Student: The target is an SMI1/KNR4 family protein from Kosakonia.

Target sequence: MNTSLLQTTLDAFKTTHHLTFPERYTRFLAAQRDATEITTPEGDAIYLYAHGDLLERNDTYAIQQVEPEYLLIGQDGDVGYFIHGKSGNETIYRQDLGALGALPMEPAAESIDQLLA

Starting minibinder: SDKDKQNIEKFNFYYGQTKELYEGANEEDKKKIEVLISQMDETLARDKLTLEDFVIVAKVKYGRSKRVVEN

Folding the sequences together gives this model.
Amino acid sequence: MNTSLLQTTLDAFKTTHHLTFPERYTRFLAAQRDATEITTPEGDAIYLYAHGDLLERNDTYAIQQVEPEYLLIGQDGDVGYFIHGKSGNETIYRQDLGALGALPMEPAAESIDQLLA
Amino acid sequence: SDKDKQNIEKFNFYYGQTKELYEGANEEDKKKIEVLISQMDETLARDKLTLEDFVIVAKVKYGRSKRVVEN
């Protein structure tokens, strides 16, 4: 049995929320040491959570109660960044946290690798 | 601090607006909004949350409450 903290997180999302992580994002999490800040070309700062924070952040903002097929992977203030946990789709989505469930998730990047570029 | 004051004002706005939606809702919608308020209150009672967390939690539940009354 894989007992790494990352694998424990993956298993918890699968068991509790029926969500799976796409391959590129999983590889990003495995390589990440701490939460990562990136700056978009427009100058916005996005904080990408470390894998140890994912459950706590998703539970705190009650993401799955509103968007049961997505998980929150980071934020820029009150704008959330998400993956779709049902499809293997690598697309990174974003949405205003107050509009979850009312407006469609907006594609923000084709993958976590593109978001980091 | 000014940032703390802004966050408190934002929280009060979202929480207050959610309560107003509750008070004006029909009985079916009141039941749904009451659940959202209860979930928000439970989350907000945790020890480890920041003021910014309070704002975001309130914003999410307010958004959900608006959808209840709009549908």

All structures and binding outcomes here are computed predictions rather than measurements.

What does the binder mutation Q17K do in the first round?

Tutor: It is predicted to bind worse, so the starting design remains the parent. Q17, in binder helix 1, has no stable contact with the target, and the lysine variant cannot be placed reliably. The contacts don't explain the loss.

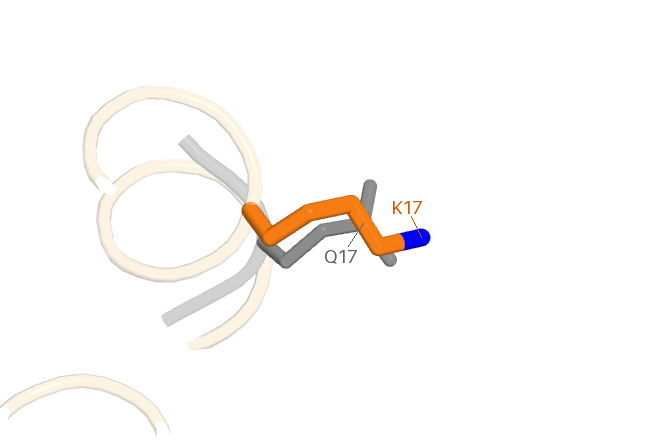
Q17K, with the old side chain gray and the new one orange; target residues, blue in close-ups, are too distant to appear here. Dashes in these pictures mark polar contacts in a single prediction; only those that persist from model to model count as bonds in the text.

Student: What about K59V, in helix 3?

Tutor: Predicted affinity falls. The binder's K59 lies against target D78 and G98 and forms salt bridges with target D78 and D96. With valine, no dependable bound arrangement emerges. A short, uncharged side chain probably cannot satisfy this pair of acids, and the lysine stays.

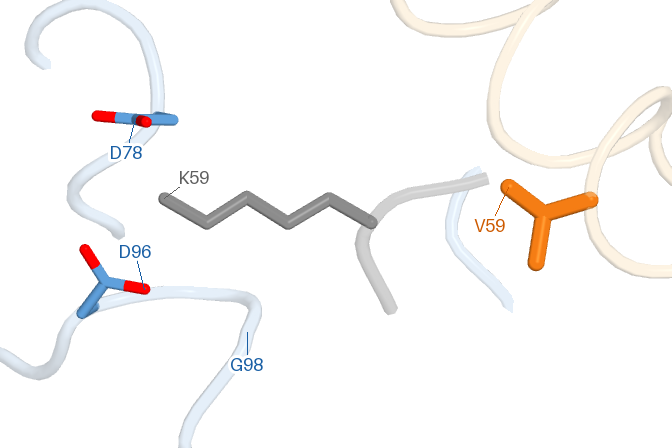
K59V overlaid on the parent's pose, with target D78, D96 and G98.

Student: And K61Y, in the same helix?

Tutor: It is predicted to bind far better and becomes the parent. The lysine hydrogen-bonds to target Q65, whereas the tyrosine only grazes target A62.

Other contacts shift too. Binder Q39 now hydrogen-bonds to target Q65, binder R46 meets target D59, and binder I56 trades target L97 for G77. Binder D53 loses its hydrogen bond to target Y61, and binder V57 leaves target T60. The gain may reflect this resettling more than the ring's own light contact.

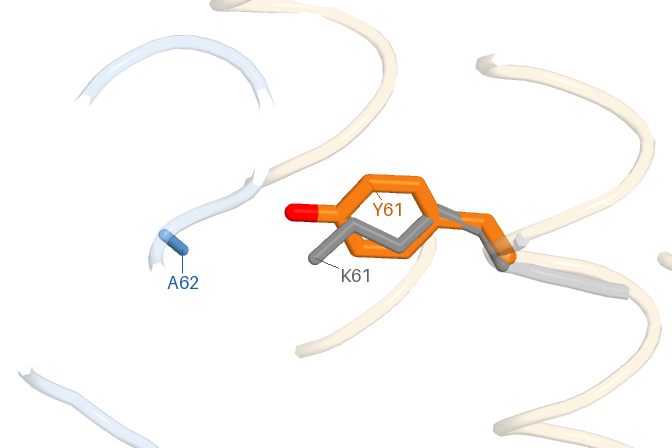
K61Y beside target A62, with the old binder overlaid on the new pose.

Student: How does D2L fare?

Tutor: It is predicted to be harmless, with no gain, and is not kept. Neither aspartate nor leucine at this spot in binder helix 1 engages the target consistently.

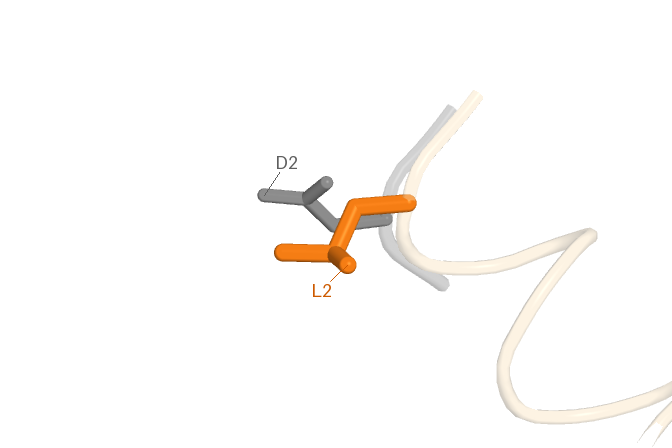
D2L, with no target residue near enough to show.

Student: What happens with R46A?

Tutor: Predicted affinity is about unchanged, and the parent stays. R46, in a binder loop, rests against target D59, while alanine makes no lasting contact. That packing seems to contribute little in this parent.

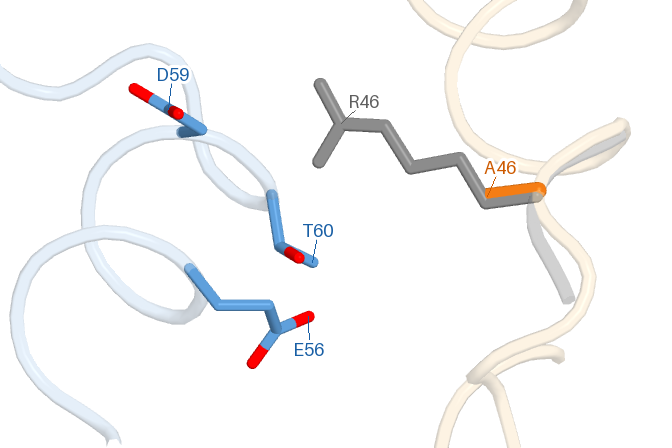
R46A with target E56, D59 and T60.

Student: And T43I+R46K?

Tutor: The pair is predicted to be harmful. In binder helix 2, isoleucine sits against target T60 just as threonine does. The loop lysine only brushes target D59, and binder R67 gains a hydrogen bond to the backbone of target G98. This round alone cannot assign the loss to either mutation.

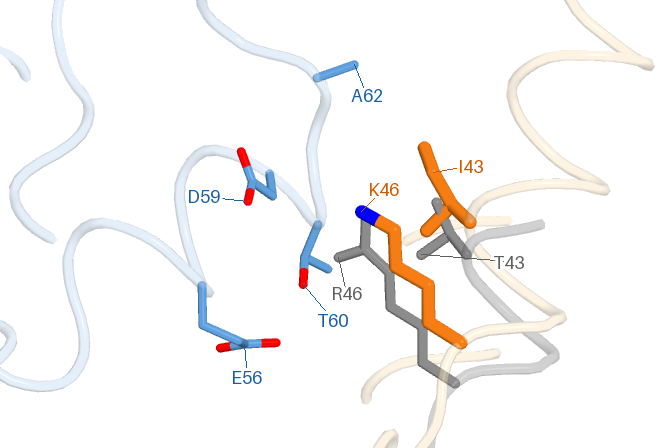
T43I+R46K with target E56, D59, T60 and A62.

Student: What does R46K do alone?

Tutor: It is also predicted to bind worse, so arginine stays. Lysine replaces the packing on target D59 with a salt bridge, and binder R67 again reaches the backbone of target G98. These contacts look favorable and don't account for the decline, especially since alanine is tolerated here.

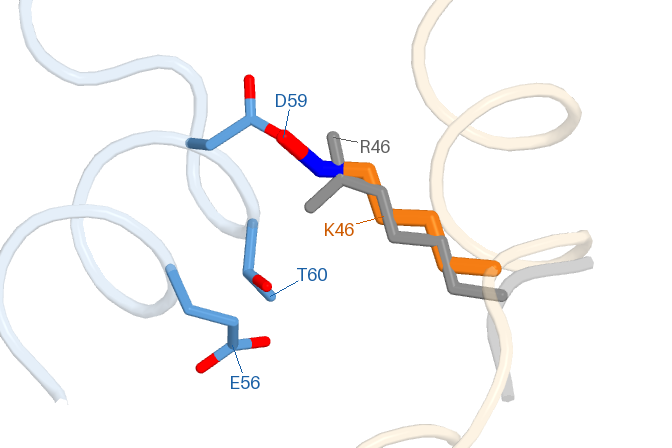
R46K with target E56, D59 and T60.

Student: How about K19L, in helix 1?

Tutor: Predicted affinity rises, and the parent now carries K19L+K61Y. Neither residue at binder position 19 holds a target contact, so the effect is presumably indirect, perhaps through leucine stabilizing the helical fold.

Binder R46 goes from packing against target D59 to forming a salt bridge with it. Binder D53 regains its hydrogen bond to target Y61, binder I56 returns from target G77 to L97, and binder Q39 lets go of target Q65.

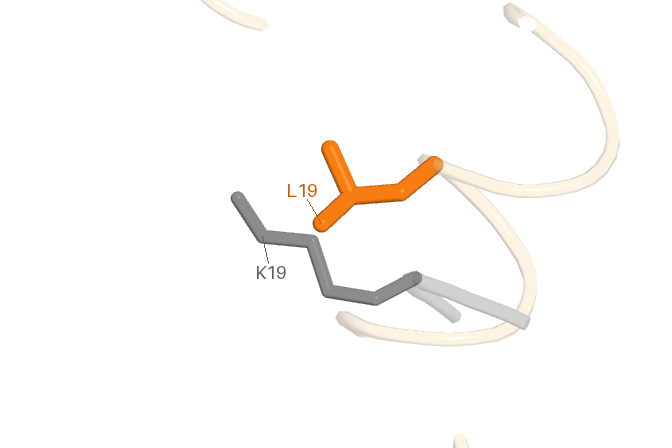
K19L, with no target residue within drawing range.

Student: What if the binder's tyrosine reverts, with Y61K?

Tutor: That is predicted to bind far worse. Tyrosine lightly touches target A62, and lysine lightly touches target A62 and Q65, too small a difference to explain the drop. Still, both directions of the swap favor the aromatic residue, which stays.

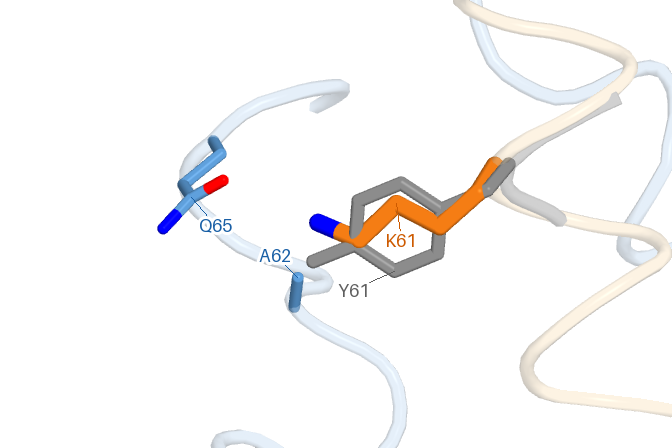
Y61K with target A62 and Q65.

Student: How does R46K behave in the parent with L19?

Tutor: Predicted affinity falls steeply. Arginine pairs with target D59, while lysine pairs with target E56 and D59 and hydrogen-bonds to target T60.

Elsewhere, binder Q39 and V60 pick up target Q65 and Y61, respectively, and binder I56 moves from target L97 to G77. However, binder D53 loses its bond to target Y61, and binder K59 loses its salt bridge to target D96. Those losses may outweigh the gains.

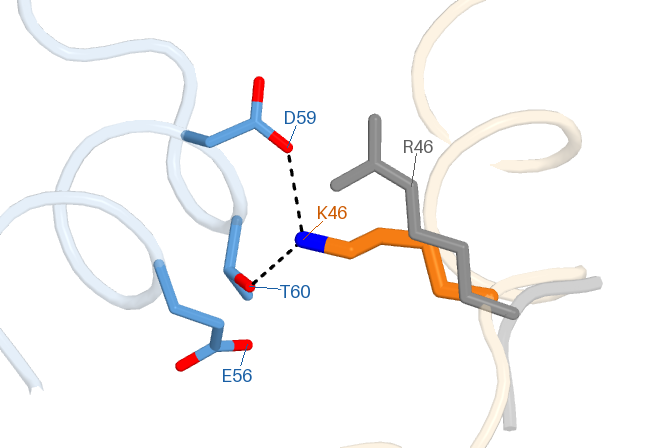
R46K in the L19 parent, with target E56, D59 and T60.

Student: What about R46A+K59R?

Tutor: It is predicted to be very harmful. Alanine gives up the salt bridge to target D59. The new arginine still pairs with target D78 and D96 but lacks lysine's packing against target G98, and binder I56 loses target D78. Either mutation could be responsible, since alanine's earlier tolerance comes from a parent without the loop's salt bridge.

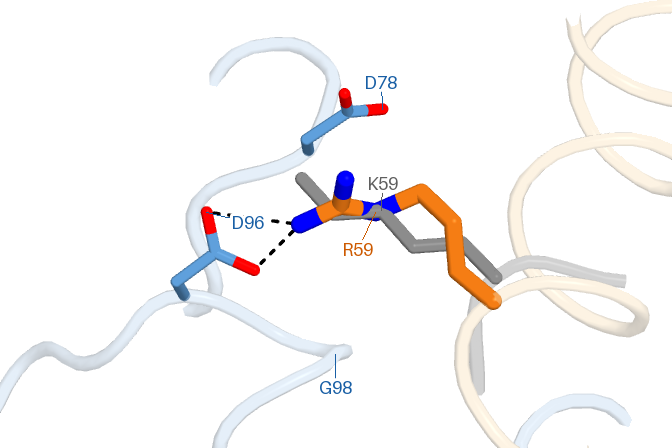
K59R with target D78, D96 and G98.

Student: And L49E+K59H?

Tutor: This variant is predicted to bind much worse. The binder's loop residue L49 skims target R57 and T60; glutamate pairs with that arginine but sits near the like charge of target E56. Histidine keeps the packing on target D78 and G98, yet offers a hydrogen bond to D78 in place of lysine's salt bridges.

Binder I56 also shifts from target L97 to G77, and binder R64 bonds to the backbone of target Y61 and A62. Repulsion and lost charge pairing are both plausible causes.

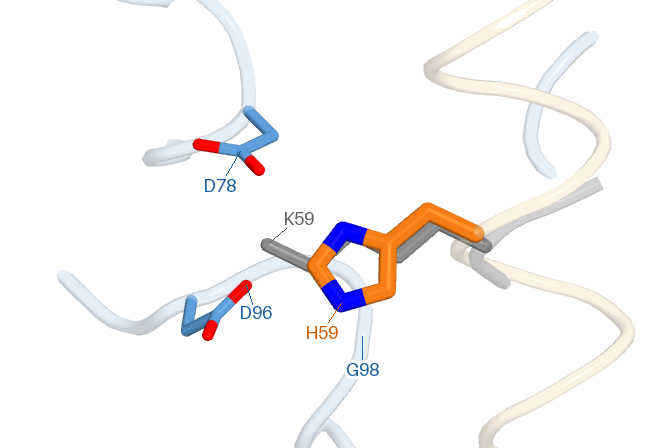
K59H with target D78, D96 and G98.

Student: What comes of V57M+V60L, in helix 3?

Tutor: Predicted affinity falls sharply. Binder V57 touches target Y61, and methionine adds target T60. Binder V60 touches target L97, and leucine adds target Y61. Binder R64 gains contacts at target Y61 and A62, but binder I56 loses target L97. The larger side chains may keep the helix from seating well, though their effects can't be separated.

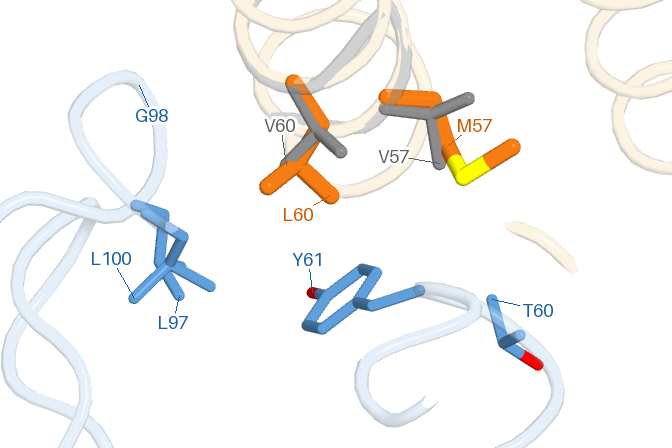
V57M+V60L with target T60, Y61, L97, G98 and L100.

Student: And V57L by itself?

Tutor: It is predicted to bind worse, so valine stays. Like methionine, leucine keeps the contact with target Y61 and extends to target T60. This suggests that the site prefers a compact side chain, even though a longer one reaches more of the target.

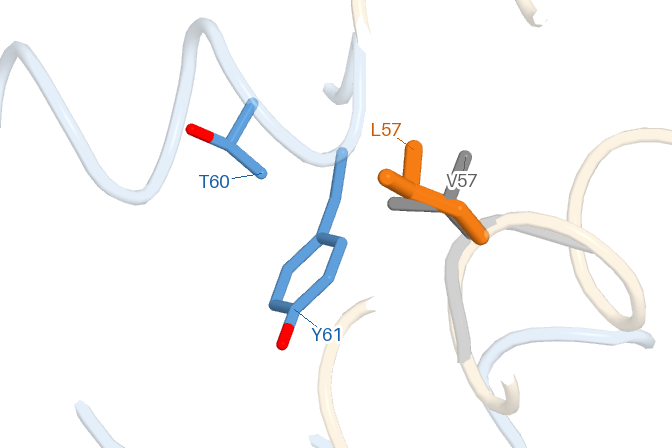
V57L with target T60 and Y61.

Student: How does D53Q+V60Y do?

Tutor: It is predicted to be strongly harmful, and no reliable complex emerges. In the parent's helix 3, D53 forms a salt bridge with target R57 and a hydrogen bond to target Y61, while V60 rests on target L97. Glutamine removes the charge and tyrosine adds considerable bulk, so either might disrupt the fit.

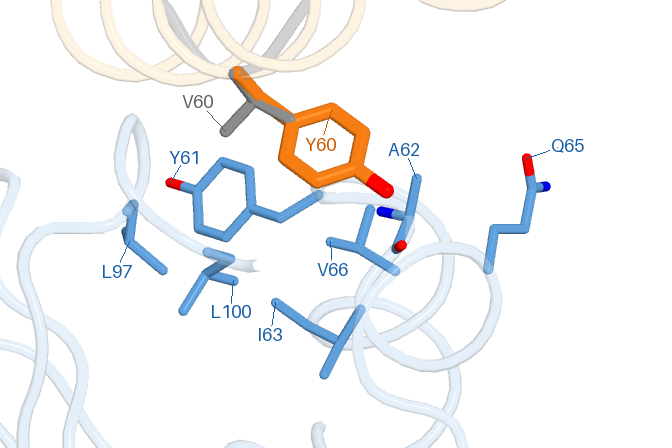
V60Y overlaid on the parent's pose, with target residues including Y61, V66, L97 and L100.

Student: What about R46K+R64M?

Tutor: Together they are predicted to be helpful, and both enter the parent. In binder helix 3, methionine keeps arginine's packing against target Q65 and V66 but drops the hydrogen bond to Q65, which binder Q39 now supplies. The loop lysine again adds target E56 and T60 to the pairing with target D59.

R46K alone is predicted to bind far worse in the same parent, so R64M makes the difference, perhaps because a nonpolar chain suits target V66. Its effect without R46K is untested.

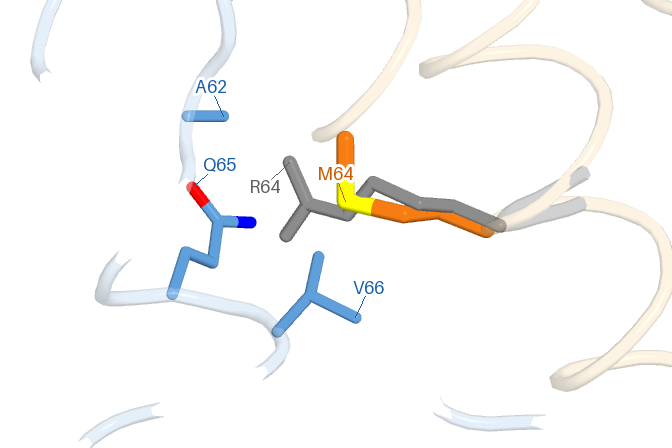
R64M with target A62, Q65 and V66.

Student: And S38K, in helix 2?

Tutor: Predicted affinity holds about level, so the mutation is not carried forward. Neither serine nor lysine makes a persistent target contact, which probably leaves the added charge with little to do.

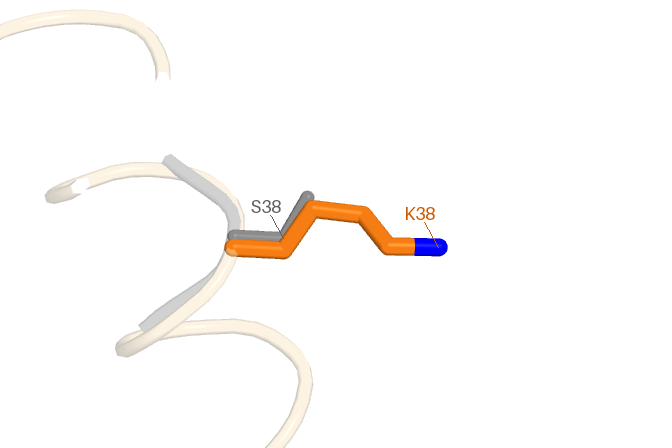
S38K, with no target residue close enough to draw.

Student: Which design ranks highest overall?

Tutor: The one carrying K19L+R46K+K61Y+R64M. It is predicted to bind far better than the start, with a confidently modelled interface.

Its sequence: SDKDKQNIEKFNFYYGQTLELYEGANEEDKKKIEVLISQMDETLAKDKLTLEDFVIVAKVYYGMSKRVVEN

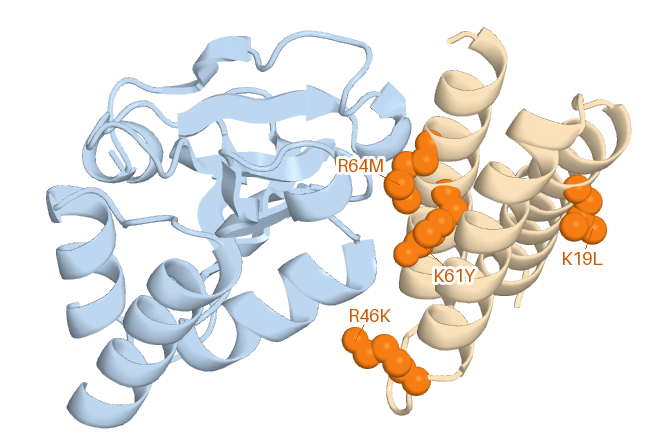
The final complex, with the target pale blue, the binder pale orange and the side chains that differ from the start as orange spheres.

Student: What does this target want from a binder?

Tutor: The predictions favor an interface carried by binder helix 3, with charge pairs around a nonpolar center. Binder D53 matches target R57, and binder K59 matches target D78 and D96. Binder I56, V57 and V60 cover target Y61 and L97. Farther along, the binder does best with tyrosine at 61, by target A62, and methionine at 64, by target Q65 and V66. Binder R67, never varied, holds the target loop from L100 to A102.

Outside that helix, binder Q39 and T43 meet target Q65 and T60, and leucine at binder position 19 appears to help indirectly. Binder K46 pairs with target E56 and D59, but is favored only alongside M64.

On the binder, the predictions argue against lysine at 17 or 61, replacing K59, and enlarging V57. Neutralizing D53 or enlarging V60 also looks risky, although that evidence comes only from paired mutations.